Researcher: The target is an Rrf2 family transcriptional regulator from Alistipes.

Target sequence: MLSKKTRYAILALASLAREFGNGPVPISRIAGDEHIPQRFLEGILLELKNGGVLGSVRGKAGGYYLSRDPGEVTLCDVVTRFEGTAGMLACASGRTGCSCEFSKEESLCKIRASFADIHRKMTEMLSGVTLRDLV

Starting binder sequence: PIQFDEIAEILAPRASPETLRRFAARVRAFRRDVREQGARVPRRFRDAFDAYDRDLGSLLRTLARFRSQ

The predicted pose of the binder on its target:
């Protein structure tokens, strides 16, 4: 399930992409335009800033802005940041340190390979859409 | 698991017809891959692949609704 947080993150980024190059956008304007509870949006924007997607300006004329070109930020970048491993076996997602008791079973090894391939192809699909495509 | 049709609901009213066509083509290709891989796993493990197939079908139906505009 796509979380409410991820949905709001995509909407907020679309709003910021429309204003790319026009200076910082106040949080209250993003919240109003996209109908996002402002306190929830504050947490989302901070996470995106910490991820290197946004910058911020403090003060009464401040706000958030895209620190990267909208064409450089994909849906995959956003979805994977907030959703993590998407309902697959942890070892199939490529996470290190996975201890899978079933990895010794031949049929489960084939399952792991199939899920890893599907995960990779899913990320390829999501990487085909950028924030530029949402403006 | 990701609910793919929510992505379509966000994308469809915002993206150009060209972008929607391009994305739909990518979704259909991915759906074919899901079906192929699902056929290759033991039957007892196919539920996840079937769920993806259903979700991707829903995504395509959502995109088709907006492409008619």
């Amino acid at each position: 399930m796509l979380s409410k947080k991820t949905r709001y993150a995509i909407l907020a980024l679309a709003s910021l992409a429309r204003e790319f190059g026009n200076g910082p956008v106040p949080i209250s304007r993003i919240a109003g335009d996209e109908h996002i509870p402002q306190r929830f949006l504050e947490g989302i924007l901070l996470e995106l800033k910490n991820g290197g997607v946004l910058g911020s300006v403090r003060g009464k004329a401040g706000g958030y802005y895209l620190s990267r070109d909208p064409g450089e930020v994909t849906l995959c970048d956003v979805v994977t940041r907030f959703e993590g491993t998407a309902g697959m076996l942890a070892c199939a997602s490529g996470r290190t340190g996975c201890s899978c008791e079933f990895s010794k079973e031949e049929s489960l090894c084939k399952i792991r390979a199939s899920f890893a391939d599907i995960h990779r192809k899913m990320t390829e699909m999501l990487s085909g859409v950028t924030l530029r495509d949402l403006v | 698991p990701i609910q793919f049709d929510e992505i379509a609901e966000i994308l469809a009213p915002r993206a150009s017809p060209e972008t929607l066509r391009r994305f739909a083509a990518r979704v259909r290709a991915f759906r074919r891959d899901v079906r192929e891989q699902g056929a290759r796993v033991p039957r007892r493990f196919r539920d996840a692949f079937d769920a993806y197939d259903r979700d991707l079908g829903s995504l395509l139906r959502t995109l088709a609704r907006f492409r008619s505009q």

Modeller: All structures and binding changes here are computed predictions, not laboratory measurements.

Researcher: The first binder mutant carries p.Ile2Asp, p.Arg14Asn and p.Gln37His. On the target, the original residues respectively touch Met122, pair with Glu34, and hydrogen-bond to Ser114 and Asp117. Is it positive, negative or null for predicted affinity?

Modeller: Negative, most likely. Binder His37 keeps the hydrogen bonds, but Asp2 has no stable partner and Asn14 loses the salt bridge. Those losses may explain the decline.

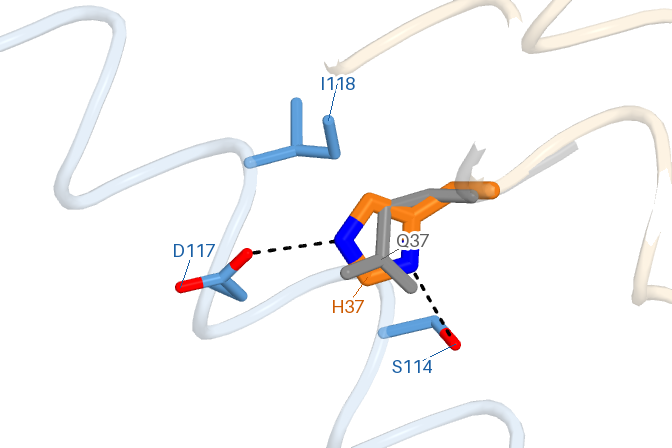
Binder p.Gln37His is shown with target Ser114, Asp117 and Ile118, with the old side chain gray, the new orange and target residues blue. These views use one predicted model apiece and draw its polar contacts as dashes; the text goes by what most predictions agree on, which may be fewer bonds.

Researcher: Binder Gln3 touches target Met1, binder Ser16 has no stable contact, and binder Pro42 meets target Ile111. How do p.Gln3Tyr, p.Ser16Tyr and p.Pro42His fare against the starting baseline?

Modeller: Far worse, by prediction. The binder cannot be placed reliably, so contacts offer no explanation.

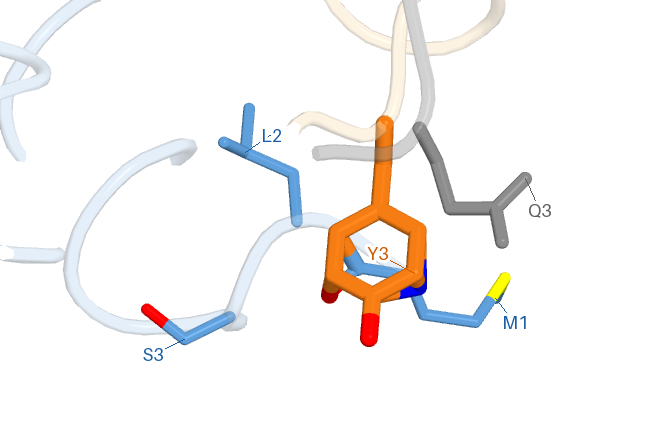
Binder p.Gln3Tyr is shown with target Met1, Leu2 and Ser3.

Researcher: Do p.Pro1Trp, p.Gln3Ile and p.Thr19Gly raise, lower or preserve binding? Binder Pro1 and Gln3 contact target Met1, and binder Thr19 hydrogen-bonds to target Asp133.

Modeller: They lower predicted binding. Binder Trp1 and Ile3 only graze the target, and Gly19 loses the hydrogen bond and packing, possibly loosening that end of the second helix.

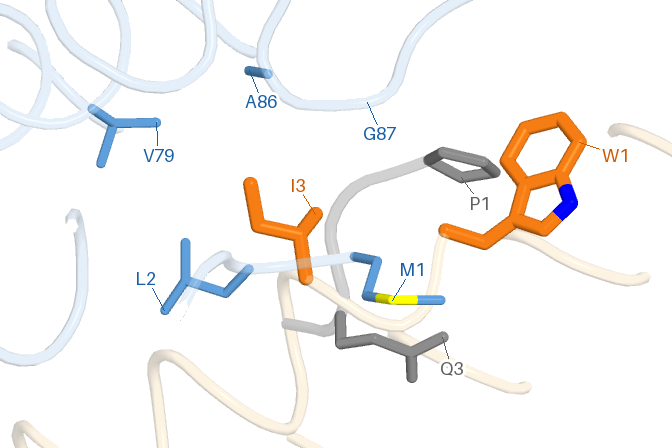
Binder p.Pro1Trp and p.Gln3Ile are shown with target Met1, Leu2 and Gly87.

Researcher: Rate p.Glu6Asp, p.Phe23Asp and p.Phe30Leu for affinity. The old residues respectively pair with target Arg7, touch target Val129, and cover target Ile118, Lys121, Met122 and Met125.

Modeller: Strongly negative in the prediction, with no reliable bound arrangement. Putting a charged aspartate where binder Phe23 meets a nonpolar surface is a plausible cause.

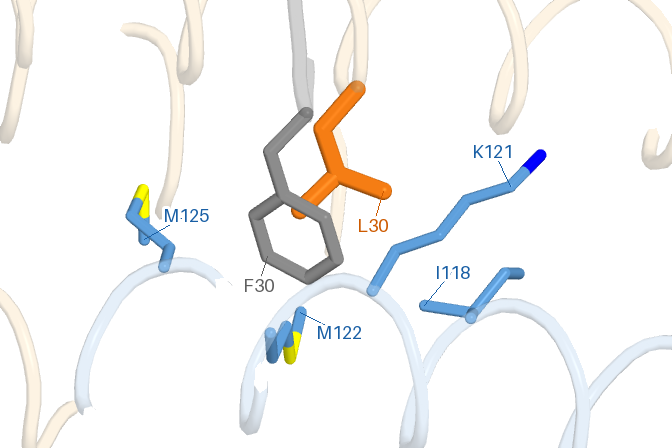
Binder p.Phe30Leu is shown with target Ile118, Lys121, Met122 and Met125.

Researcher: How do p.Val27Leu, p.Gln37Arg and p.Phe49Met fare? The valine touches target Met125, the glutamine bonds to target Ser114 and Asp117, and the phenylalanine meets target Phe115 and Ile118.

Modeller: They are predicted to fare worse. Binder Leu27 keeps its contact, and Arg37 trades the hydrogen bonds for a salt bridge to target Asp117. Binder Met49 exchanges target Ile118 for Met88, so lost aromatic packing may contribute.

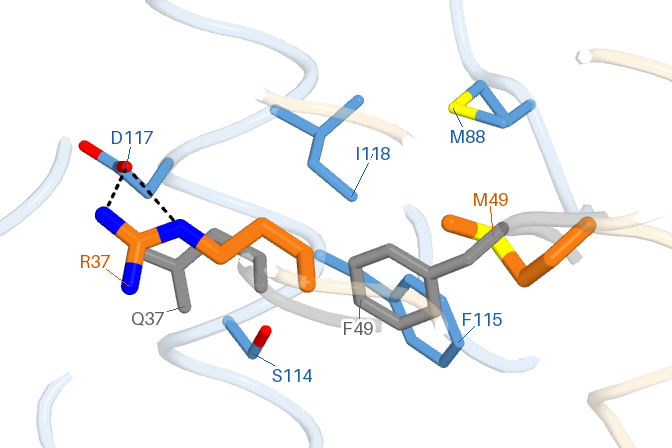
Binder p.Gln37Arg and p.Phe49Met are shown with target Met88, Phe115, Asp117 and Ile118.

Researcher: What do p.Phe30Leu and p.Gln37Tyr do to binding? Both old residues touch target Ile118, the phenylalanine also reaching target Met125 and the glutamine target Ser114 and Asp117.

Modeller: They raise predicted binding, and this mutant becomes the baseline. Binder Tyr37 lies against target Ser114, Asp117 and Ile118, keeping the hydrogen bond to the aspartate. The smaller binder Leu30 releases target Met125, which binder Phe23 and Arg26 now touch. Either that repacking or tyrosine's combination of ring and hydroxyl could help.

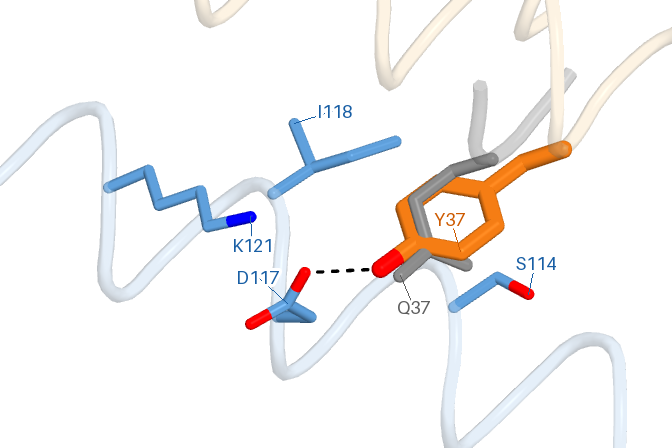
Binder p.Gln37Tyr is shown with target Ser114, Asp117 and Ile118.

Researcher: Rate p.Arg26Pro, p.Tyr37Arg and p.Tyr52Trp. Binder Arg26 hydrogen-bonds to the target's Glu124 backbone and binder Tyr37 to target Asp117, while binder Tyr52 touches target Phe115, Ile118 and Met122.

Modeller: Negative for predicted affinity. Binder Trp52 keeps those contacts, but Pro26 disengages and may distort its helix. Binder Arg37 pairs with target Asp117 yet approaches target Lys121, which may repel it.

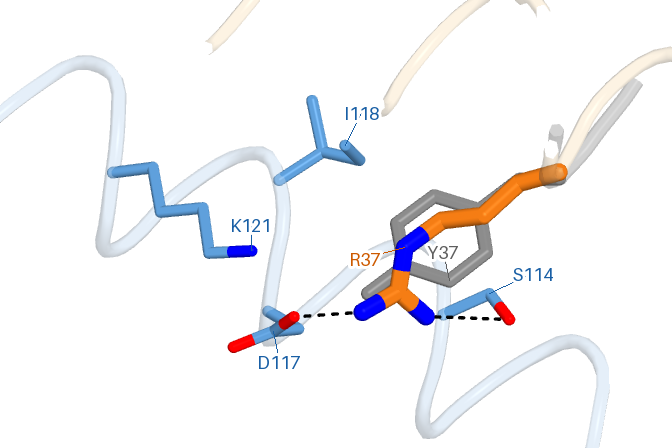
Binder p.Tyr37Arg is shown with target Asp117 and Lys121.

Researcher: How do p.Glu6Gly, p.Thr19Val and p.Phe45His compare with the baseline? The old residues touch target Leu2, Asp133 and Ile111, respectively.

Modeller: They fare better in the prediction, and all three carry forward. Binder Val19 and His45 keep the same partners, while Gly6 only brushes target Leu2 and Arg7. These contacts do not explain the gain.

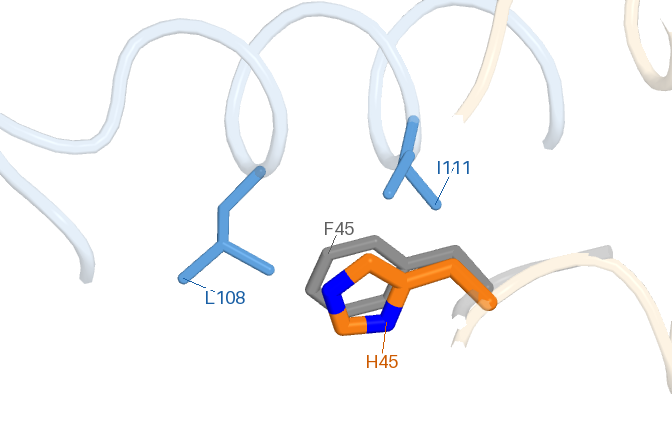
Binder p.Phe45His is shown with target Leu108 and Ile111.

Researcher: Do p.Pro1Ser and p.Asp33Tyr raise, lower or preserve binding? The proline shares a backbone hydrogen bond with target Met1, and the aspartate pairs with target Lys121 near target Asp117.

Modeller: They lower modelled binding. Binder Ser1 loses the backbone bond, and Tyr33 rests on the lysine without a salt bridge. Binder Tyr52 also leaves target Ile118, so the cost may be spread over several sites.

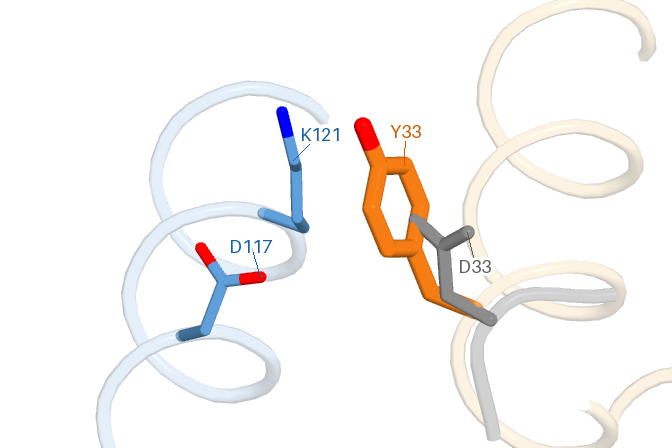
Binder p.Asp33Tyr is shown with target Asp117 and Lys121.

Researcher: Rate p.Pro1Ala, p.Ile2Thr and p.Gln3Ile. Binder Pro1 and Gln3 make backbone hydrogen bonds to target Met1 and Leu2, while binder Ile2 makes only glancing contacts.

Modeller: Most likely null for predicted affinity, so the baseline stays. Both bonds disappear, but binder Ile3 nestles against target Met1, Leu2 and Met88, perhaps compensating.

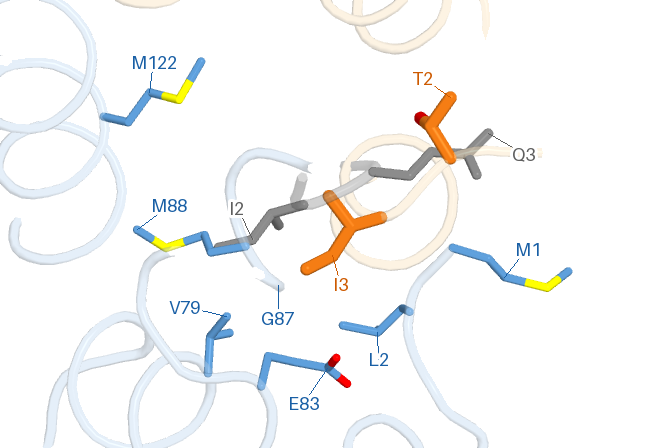
Binder p.Gln3Ile and p.Ile2Thr are shown with target Met1, Leu2 and Met88.

Researcher: How do the reversions p.Val19Thr and p.Leu30Phe fare? The valine touches target Asp133, and the leucine target Ile118, Lys121 and Met122.

Modeller: Worse, as computed, although binder Thr19 regains its hydrogen bond. Binder Phe30 reclaims target Met125 while binder Phe23 and Arg26 lose it, suggesting that the larger ring hinders its neighbours' packing.

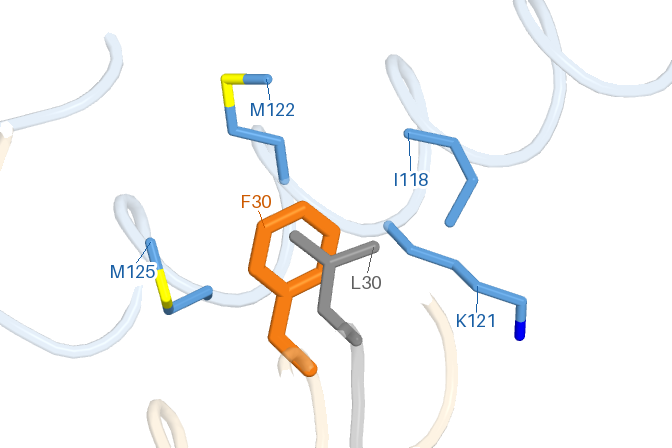
Binder p.Leu30Phe is shown with target Ile118, Lys121, Met122 and Met125.

Researcher: What happens to binding with p.Ile7Leu, p.Asp33Ala and p.Ala48Ile? The old residues contact target Leu2, Lys121 and Phe115, respectively, with the aspartate also near target Asp117.

Modeller: Predicted binding rises, making this the baseline. Binder Leu7 keeps its partner, Ile48 merely skims target Leu89, and binder Leu30 gains target Met125. Binder Ala33 touches the lysine without a salt bridge but may relieve repulsion between the aspartates. No single mutation can take the credit.

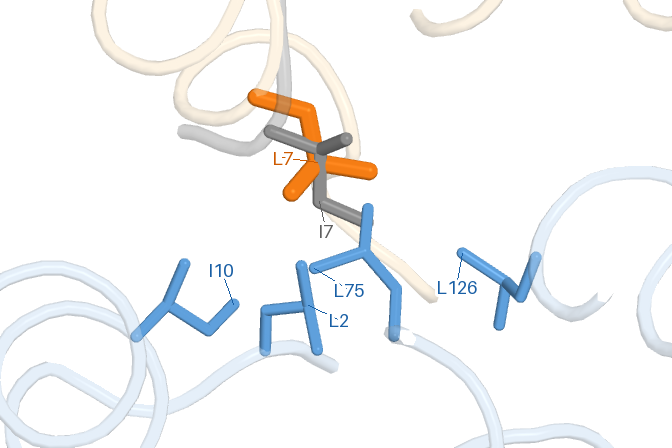
Binder p.Ile7Leu is shown with target Leu2, Ile10, Leu75 and Leu126.

Researcher: Rate p.Val34Ala and p.Asp53Ala. The valine touches target Ile118, and the aspartate has no lasting target contact.

Modeller: Null, by prediction, and neither is kept. Binder Ala34 scarcely reaches the isoleucine and Ala53 remains unengaged, suggesting some tolerance for smaller side chains here.

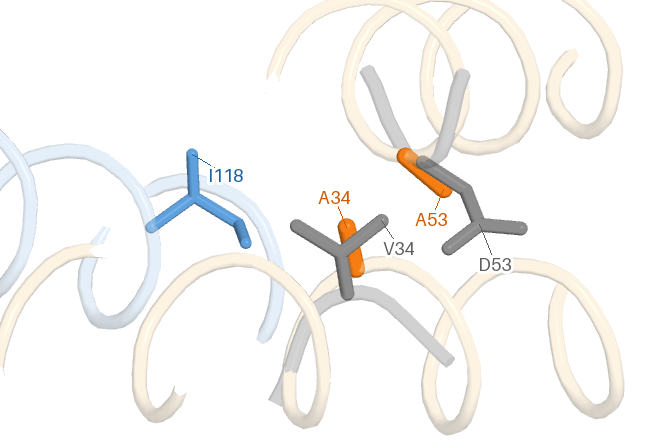
Binder p.Val34Ala and p.Asp53Ala are shown with target Ile118.

Researcher: How do p.Ile2Ala and p.Arg26Ile fare? The original isoleucine now touches target Met1 and Gly87, and the arginine target Met125.

Modeller: They are expected to fare worse. Binder Ile26 adds target Glu124, but binder Ala2 loses target Gly87 and binder Phe4 loses target Leu126. Looser packing near the binder's amino terminus may be responsible.

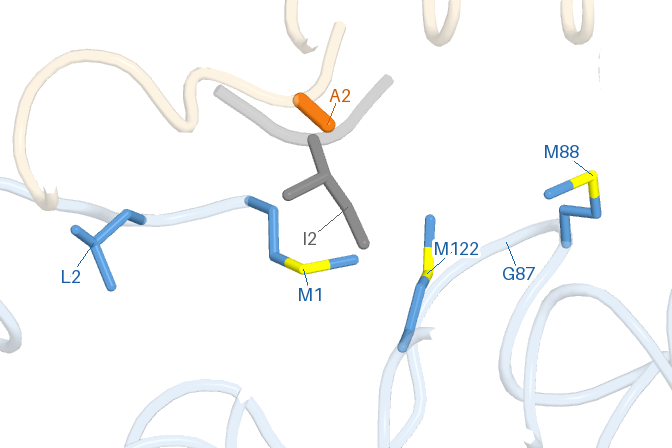
Binder p.Ile2Ala is shown with target Met1, Leu2 and Gly87.

Researcher: Do p.Val19Thr and p.Tyr52Phe raise, lower or preserve binding? The valine meets target Asp133, and the tyrosine target Leu89 and Met122.

Modeller: They preserve predicted binding, and the baseline stands. Binder Thr19 keeps its partner, while Phe52 retains only the methionine. Threonine's apparent tolerance hints that p.Leu30Phe drives the decline in the double reversion.

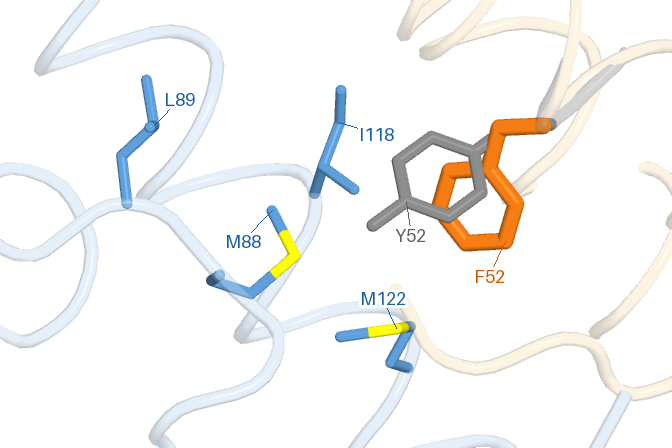
Binder p.Tyr52Phe is shown with target Leu89 and Met122.

Researcher: Rate p.Gln3Asn, p.Phe23Met and p.Pro42Gly. The glutamine touches target Met1, the phenylalanine target Met125 and Val129, and the proline target Ile111.

Modeller: Strongly negative for computed affinity. Binder Asn3 makes only faint contact, Gly42 disengages, and Met23 loses target Val129. Reduced hydrophobic coverage and a floppier loop could both contribute.

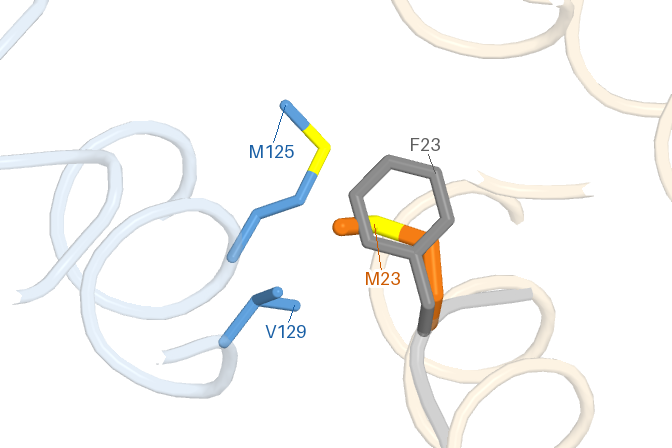
Binder p.Phe23Met is shown with target Met125 and Val129.

Researcher: How do p.Gln3Arg, p.Ala33Leu and p.His45Tyr fare? The glutamine touches target Met1 and the alanine target Lys121, while the histidine now lacks a stable partner.

Modeller: About equally, by prediction, so none is kept. Binder Arg3 adds a backbone bond to target Leu2, binder Leu33 adds target Asp117 and Ile118, and binder Tyr45 reaches target Leu108 and Ile111. Extra contacts need not improve a design.

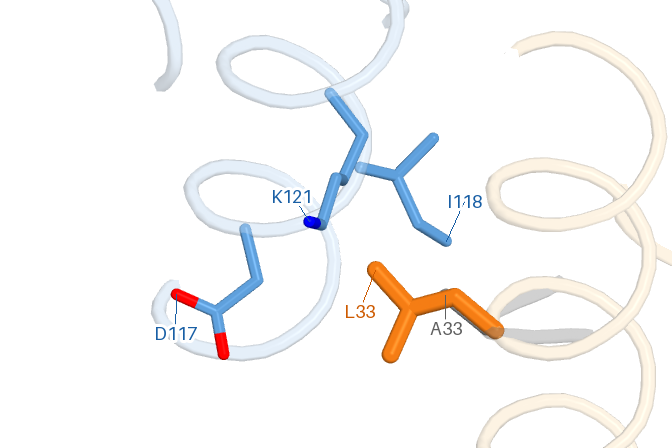
Binder p.Ala33Leu is shown with target Asp117, Ile118 and Lys121.

Researcher: Which design is best overall?

Modeller: The one combining p.Glu6Gly, p.Ile7Leu, p.Thr19Val, p.Phe30Leu, p.Asp33Ala, p.Gln37Tyr, p.Phe45His and p.Ala48Ile. It is predicted to bind far better than the start, with a confidently modelled interface.

Final sequence: PIQFDGLAEILAPRASPEVLRRFAARVRALRRAVREYGARVPRRHRDIFDAYDRDLGSLLRTLARFRSQ

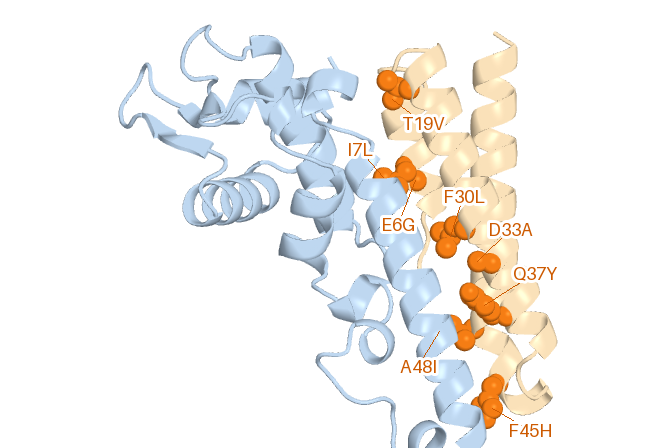
The final complex shows the target in pale blue and the binder in pale orange, with changed side chains as orange spheres.

Researcher: What does this target want from a binder?

Modeller: The predictions favor hydrophobic coverage of target Phe115, Ile118, Met122, Met125 and Val129, supplied by binder Phe4, Phe23, Val27, Leu30, Phe49 and Tyr52. On the binder, they lean toward an aromatic ring at 23, leucine over phenylalanine at 30, alanine or leucine at 33, and tyrosine at 37 to pack and hydrogen-bond with target Asp117. They also favor keeping binder Arg14 near target Glu34, binder Arg26 on target Met125, and binder Pro42 on target Ile111.

They disfavor aspartate against nonpolar patches, proline within the second helix, and arginine at binder position 37. Because every mutant combines mutations, these preferences at single positions remain inferences.